Q: The target is ribosomal-protein-alanine acetyltransferase from Shimia thalassica, with this sequence: MIPAGVLQFAPSTEASAIELAELRALAMKPGLTRLGRYDDTRVRSRFLETFSPEHTTQVLDNGLLAAFFVLREQDDHLLLDHLYVHPDWQGQNIGRRVINHVIDQSSTKGLPVRLMALKESPANQFYQSCGFHKTGETAFDILYERPLP

The starting binder is an antibody Fv, numbered sequentially along each chain: VH: EVQLQESGPSLVKPSQTLSLTCSVTGDSFDDEFYSWIRKFPGNKLEYMGYIFSSGKTYYHPSLKSRISITRDTSKNQHYLQLSSVTTEDTATYYCANSFLPYWGEGTLVTVSA VL: DIVLTQSPATLSVTPGDSVSLSCRASQSIRNALHWYQQKSHESPRLLIKYANERMSGIPSRFSGSGSGTDFTLSINSVETEDFGMYFCQQSLRFPLTFGGGTKLEIK

This is the structural model for those sequences.
Amino acid sequence: MIPAGVLQFAPSTEASAIELAELRALAMKPGLTRLGRYDDTRVRSRFLETFSPEHTTQVLDNGLLAAFFVLREQDDHLLLDHLYVHPDWQGQNIGRRVINHVIDQSSTKGLPVRLMALKESPANQFYQSCGFHKTGETAFDILYERPLP
Amino acid sequence: EVQLQESGPSLVKPSQTLSLTCSVTGDSFDDEFYSWIRKFPGNKLEYMGYIFSSGKTYYHPSLKSRISITRDTSKNQHYLQLSSVTTEDTATYYCANSFLPYWGEGTLVTVSA
Amino acid sequence: DIVLTQSPATLSVTPGDSVSLSCRASQSIRNALHWYQQKSHESPRLLIKYANERMSGIPSRFSGSGSGTDFTLSINSVETEDFGMYFCQQSLRFPLTFGGGTKLEIK
């Protein structure tokens, strides 16, 4: 018998907005606390103000929110705007499974995938391992693209 | 700290539009949002909706066809309008900031012919 | 909508008693449960956020516990100033919802 762990990719709704903000806050709290910049209200409000349910996909494990991501179609690329994995699902390759899903969308639409990661974040090594390569940087971020296969 | 104060008419006739103002003082920054909540006779609380400084709103689904929340940034005010009211809309109306740590004093609105 | 059921509806006690107020959610809300006190003619006051995080200035006799669907507000050694209404509120999903309240009154 295969244990539970089959992930469901489901669209988001406005009703889930707070739950997603809570996941983002949980994922960001260690880093923001180290910088002395964590605030309960701000970390949630910044997400909620720009939340777009039609571009947001929830990743559910037996109905529990394991991760979510935001994917926006631009004229010449897909923008992966957010990807957060709940700490309780760390080490279970949830991030890579999301990227594989996004890569399938990239192939279907004929568009490369772009994203940004904060400088010195562990996410940089992860995205590189998924086939993303650096295309530039800003003061705070590294810019990445994964071209069409 | 933020301070909030509701104002508006205390009596509204059925079928009319209820209009309330939330005046905000001591606000610390622009990225907070403001909520409207009402308390019915019998102590039932209902979250009605919110508005961000950007103008983005959320409305309780049961009120969506009748509710409007707007703002005037220059006056630090937020407005609630509820159309086609009935006696079931009689309640004390509160405004509150963000995730509800601070509430206004509340204002009782009675809907009666 | 997530329904919060508070029990008991009324709790009559003598100052010095210790009490527990219950809030049960219709589905898991993890730790996204908050407790408010409302005294007569006052606005609600946030006591506990996220199930067990006491707000600054709230006496240590107030404590919260629980996760998932079952939550408890405990008041050790009730004082005369504690009488009033207590509401739970969830913030996991919009619309935000409140429980029906527990009235804490003097016996």

A: Nothing here is measured in a lab, so every structure and every effect comes from a computed prediction of the interface.

Q: With H: and L: marking the binder's heavy and light chains, and target residues left unprefixed, what does H:D31P + H:S54H + L:K49Y do?

A: It scores below the start. Originally, H:D31 in CDR-H1 grazes the target helix at R42, S45, R46 and E49, H:S54 in CDR-H2 rests against E49, and the framework residue L:K49 forms a salt bridge with D40. The variant has no reliable pose, so its contacts are unknown. Tyrosine cannot keep that charge pair and proline restricts a loop's backbone, but no single change can be blamed.

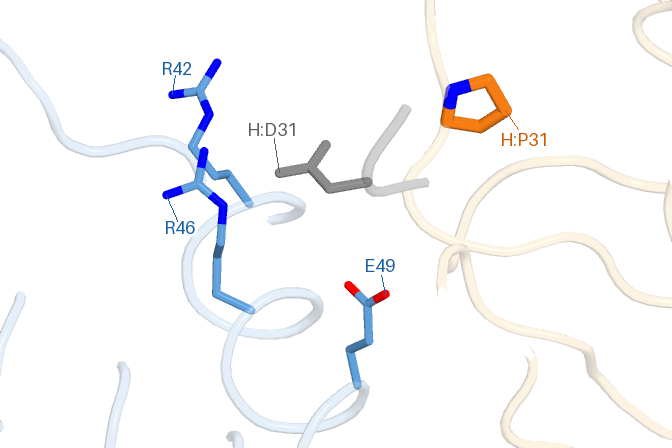
H:D31P laid onto the starting pose, with the old side chain gray, the new one orange, and target residues R42, R46 and E49 blue. In every panel, a dashed line is a polar contact in that particular model; the text counts only contacts that most of the models share.

Q: How about H:F33K + L:L92W + L:F94M?

A: Computed binding goes down. In the start, H:F33 of CDR-H1 lies against S45. In CDR-L3, L:L92 touches E19 and L:F94 touches A17 and I18, while their backbones hydrogen-bond to those of E19 and A15 respectively. The variant cannot be placed with confidence. Added charge or bulk may disturb the fit, though the effects cannot be separated.

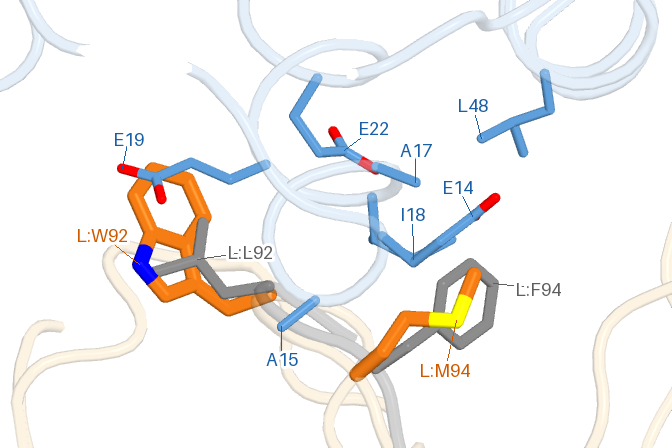
L:F94M and L:L92W, with target residues including A15, A17, I18 and E19.

Q: And H:F99E alone, in CDR-H3?

A: That is predicted to bind worse than the start. The phenylalanine sits against I18, R44 and L48, and no dependable pose emerges with glutamate. The likely reason is that I18 and L48 offer a nonpolar surface, where burying a carboxylate costs more than the nearby arginine can repay.

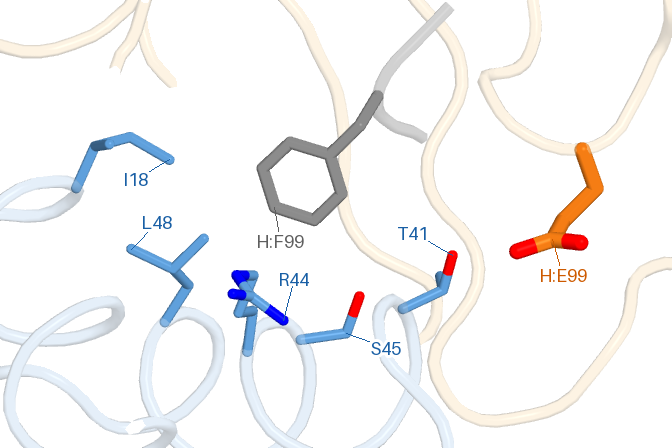
H:F99E laid onto the starting pose, beside target residues I18, T41, R44, S45 and L48.

Q: What happens with L:S91A in CDR-L3?

A: It is computed to be unfavorable. The serine only brushes I18 and E22, yet removing its hydroxyl leaves the binding position uncertain. Such faint contacts do not explain the drop.

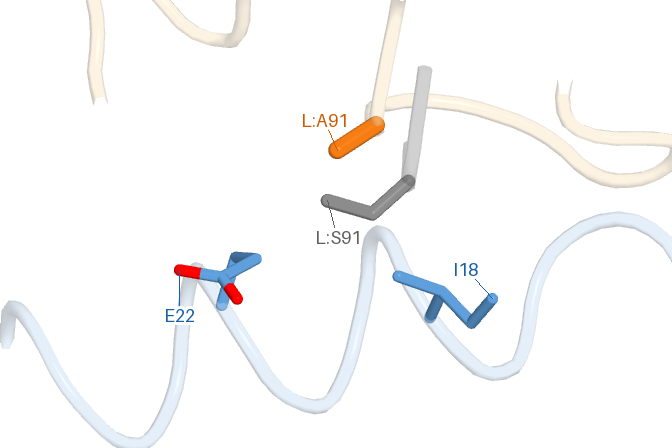
L:S91A beside target residues I18 and E22.

Q: How does H:Y58F + L:L92V + L:R93V compare?

A: It falls below the start in the predictions. Beforehand, H:Y58 in CDR-H2 leans on E14, L:L92 meets E19, and L:R93 touches A15 and hydrogen-bonds to S16. The new contacts are unresolved. Valine's short side chain cannot donate a hydrogen bond, and adjacent beta-branched residues might reshape CDR-L3, but both explanations are tentative.

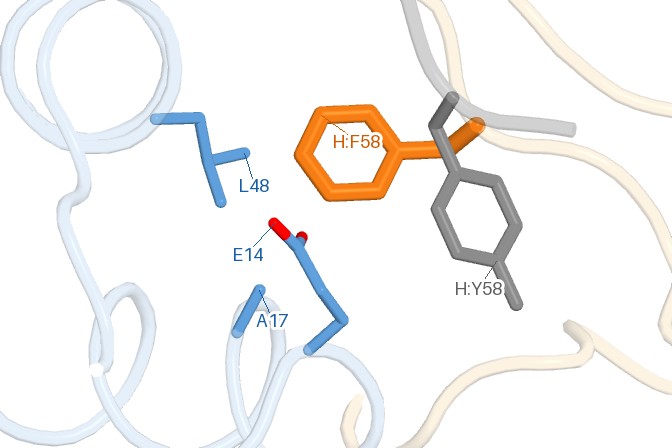
H:Y58F with target residues E14, A17 and L48.

Q: What about H:F33E + H:F99H + L:K49L?

A: Predicted binding is worse, and the pose is unreliable. Polar groups replace the phenyl rings facing S45 and the I18, R44 and L48 patch, while leucine removes the charge that pairs with D40. Any of these could contribute.

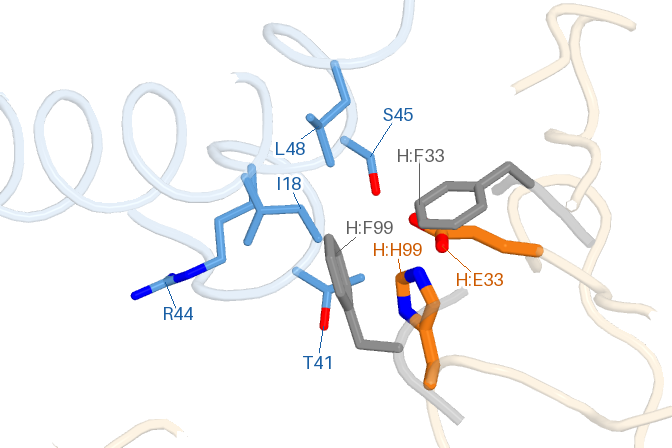
H:F99H and H:F33E with target residues I18, T41, R44, S45 and L48.

Q: And H:F99L + L:R30L + L:S91R?

A: This also scores below the start, without a trustworthy placement. Leucine keeps H:99 nonpolar but offers less surface than the ring. In CDR-L1, losing L:R30 gives up the salt bridge to E19, and arginine at L:91 may be too large for serine's spot near I18 and E22. Their individual shares are unknown.

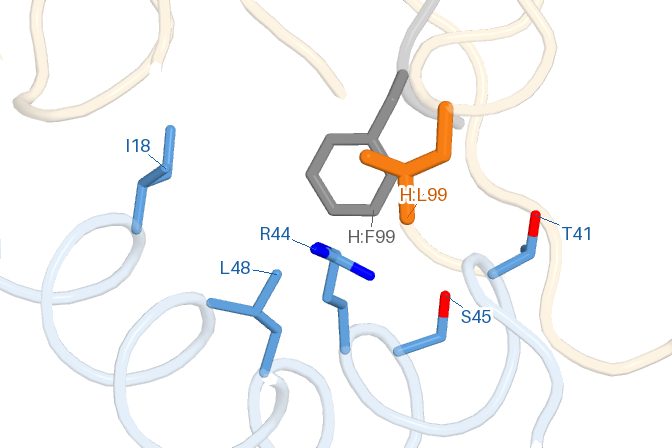
H:F99L with target residues I18, T41, R44, S45 and L48.

Q: What comes of H:D31E + L:Y50V + L:L92V?

A: The combination is computed to be unfavorable, so the start remains the current lead. L:Y50 in CDR-L2 both presses against and hydrogen-bonds to E22 and R44, and valine lacks its ring and hydroxyl. That is a plausible cost, but with no clear pose, the longer acid at H:31 or the shorter side chain beside E19 could matter too.

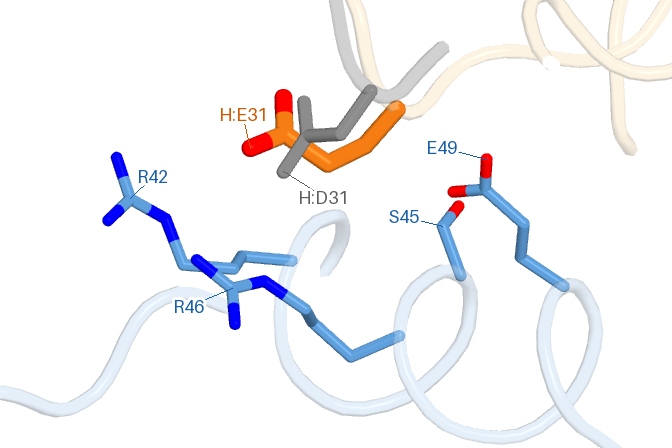
H:D31E with target residues R42, S45, R46 and E49.

Q: How about H:F29R + L:A32L + L:L92I?

A: It is predicted to bind far better and becomes the current lead, carrying all three changes forward. Neither H:F29 in CDR-H1 nor L:A32 in CDR-L1 holds a steady target contact. Now H:R29 forms a salt bridge with D39 and L:L32 reaches E22, while L:I92 keeps the packing and backbone bond to E19. The new contacts presumably outweigh the like charges brought together, H:R29 near R42 and H:D31 near D39, though no change earns the credit alone.

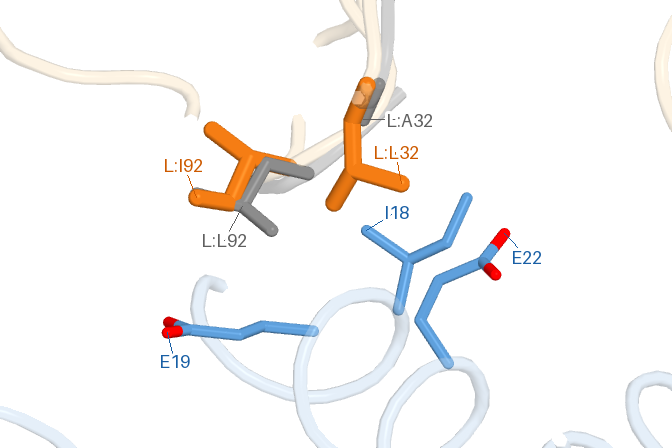
L:L92I and L:A32L with target residues I18, E19 and E22.

Q: From there, what does H:F33I do?

A: Computed binding goes down. In the current lead, the ring spans S45 and L48, whereas isoleucine reaches only S45. Elsewhere, H:D31 stops packing against R42, H:F99 loses R44, and L:Y50 loses its hydrogen bond to E22. Being nonpolar is apparently not enough here, and the ring's shape may help seat the surrounding loops.

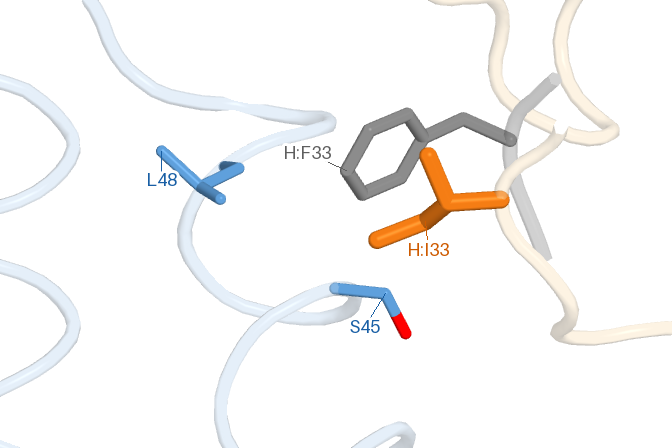
H:F33I with target residues S45 and L48.

Q: And L:L32W?

A: It scores far below the current lead. Tryptophan touches I18 and E19 as well as E22, but L:Y50 loses its hydrogen bond to R44 and L:R93 no longer rests on A15. The large indole probably makes room for itself at its neighbors' expense, so touching more of the target need not mean a better fit.

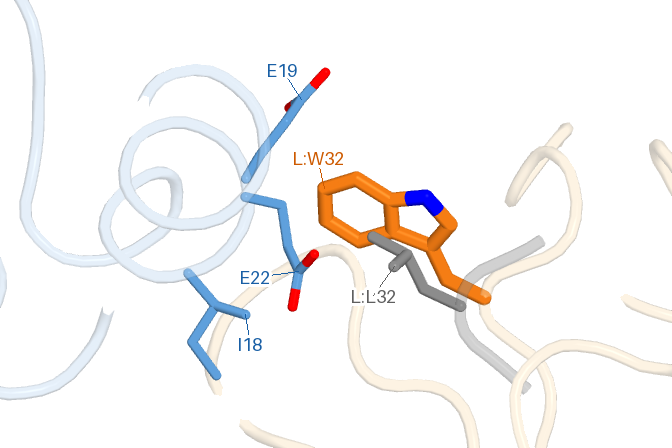
L:L32W with target residues I18, E19 and E22.

Q: What about H:P101S in CDR-H3?

A: This change is computed to be favorable and joins the current lead. Neither proline nor serine steadily touches the target, so contacts do not account for the gain. Releasing proline's backbone constraint might help the loop settle, but that is conjecture.

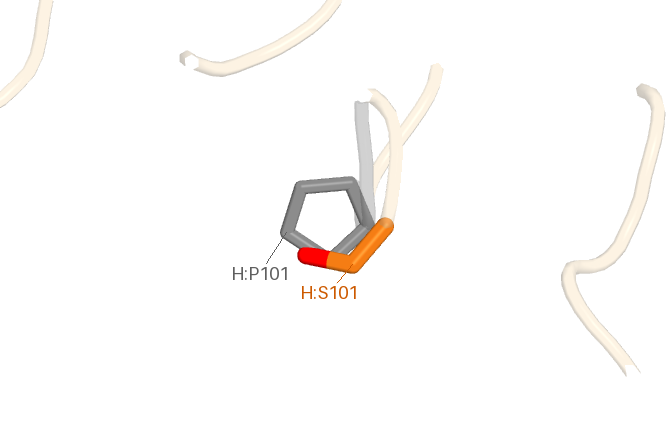
H:P101S, with no target residue close enough to draw.

Q: How does H:D31Y fare?

A: It scores about level with the current lead, and aspartate stays. H:D31 packs and forms a salt bridge with R42 but lies near the like-charged D39. Tyrosine instead hydrogen-bonds to D39 and lies against T41, R42 and R46, keeping the backbone hydrogen bond to S45. Meanwhile, H:R29 loses both its contact with T41 and its unfavorable closeness to R42. The gains and losses appear to cancel.

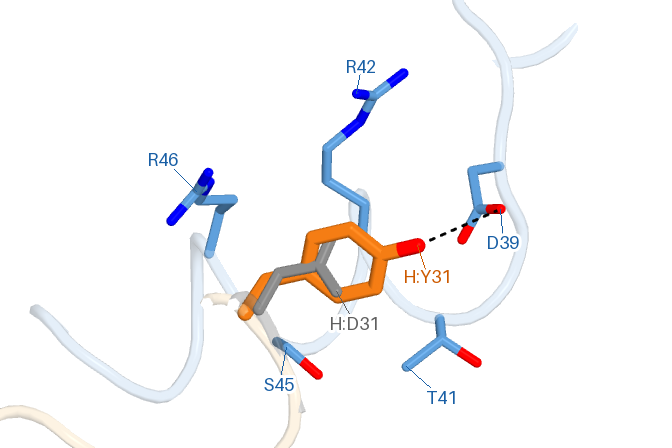
H:D31Y with target residues D39, T41, R42, S45 and R46.

Q: And L:F94L?

A: Computed binding goes up, making this variant the current lead. Leucine retains the backbone bond to A15 and the contact with I18, and now also nestles against A15. The smaller nonpolar side chain seems to suit this spot, even though L:I92 loses its backbone bond to E19.

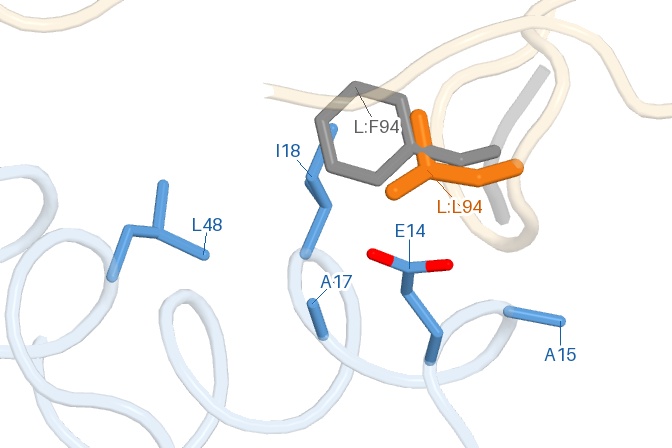
L:F94L with target residues E14, A15, A17, I18 and L48.

Q: What does H:Y58S do?

A: Predicted binding is essentially unchanged, and tyrosine is kept. Its ring leans on E14, while serine makes no lasting contact, which suggests that this packing contributes little.

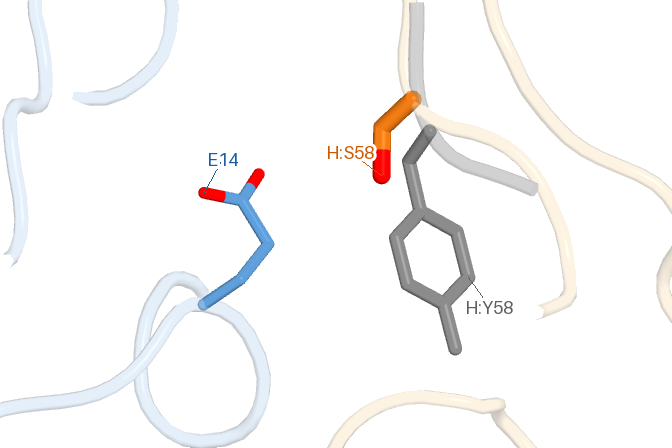
H:Y58S with target residue E14.

Q: Which design comes out best overall?

A: The one carrying H:F29R + H:P101S + L:A32L + L:L92I + L:F94L. It has a confidently modelled interface and is predicted to bind far better than the start.

Its sequence is: VH: EVQLQESGPSLVKPSQTLSLTCSVTGDSRDDEFYSWIRKFPGNKLEYMGYIFSSGKTYYHPSLKSRISITRDTSKNQHYLQLSSVTTEDTATYYCANSFLSYWGEGTLVTVSA VL: DIVLTQSPATLSVTPGDSVSLSCRASQSIRNLLHWYQQKSHESPRLLIKYANERMSGIPSRFSGSGSGTDFTLSINSVETEDFGMYFCQQSIRLPLTFGGGTKLEIK

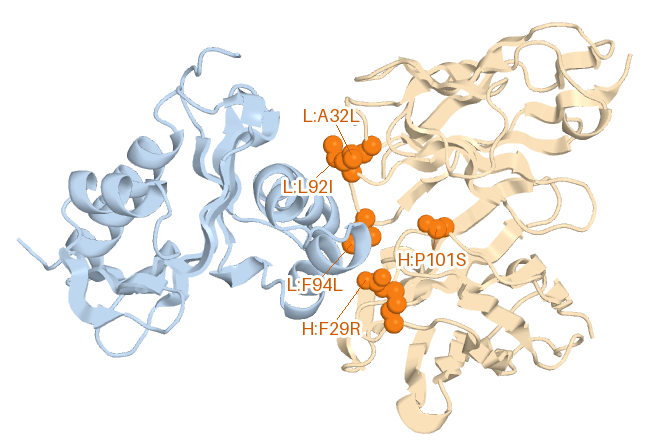
The final complex, with the target pale blue, the binder pale orange, and side chains that differ from the start as orange spheres.

Q: What does this target want from a binder?

A: The predictions favor aromatic packing against the helix bearing R44, S45, L48 and E49, supplied by H:F33, H:F52 and H:F99. Single changes support the rings at H:33 and H:99, while H:52 is untested. Along the helix from A15 to E22, they favor medium-sized aliphatic side chains at L:32, L:92 and L:94.

Around that packing, the favored design pairs opposite charges: H:R29 with D39, H:D31 with R42, L:R30 with E19, and L:K49 with D40. Hydrogen bonds link L:Y50 to E22 and R44, L:R93 to S16, H:S54 to E49, and H:K56 to the backbone around E49. Most of these are never changed alone, so their individual weight is uncertain.

The predictions also prefer serine to proline at H:101, and tolerate tyrosine at H:31 or serine at H:58. They argue against glutamate at H:99, isoleucine at H:33, alanine at L:91 and, most strongly, tryptophan at L:32.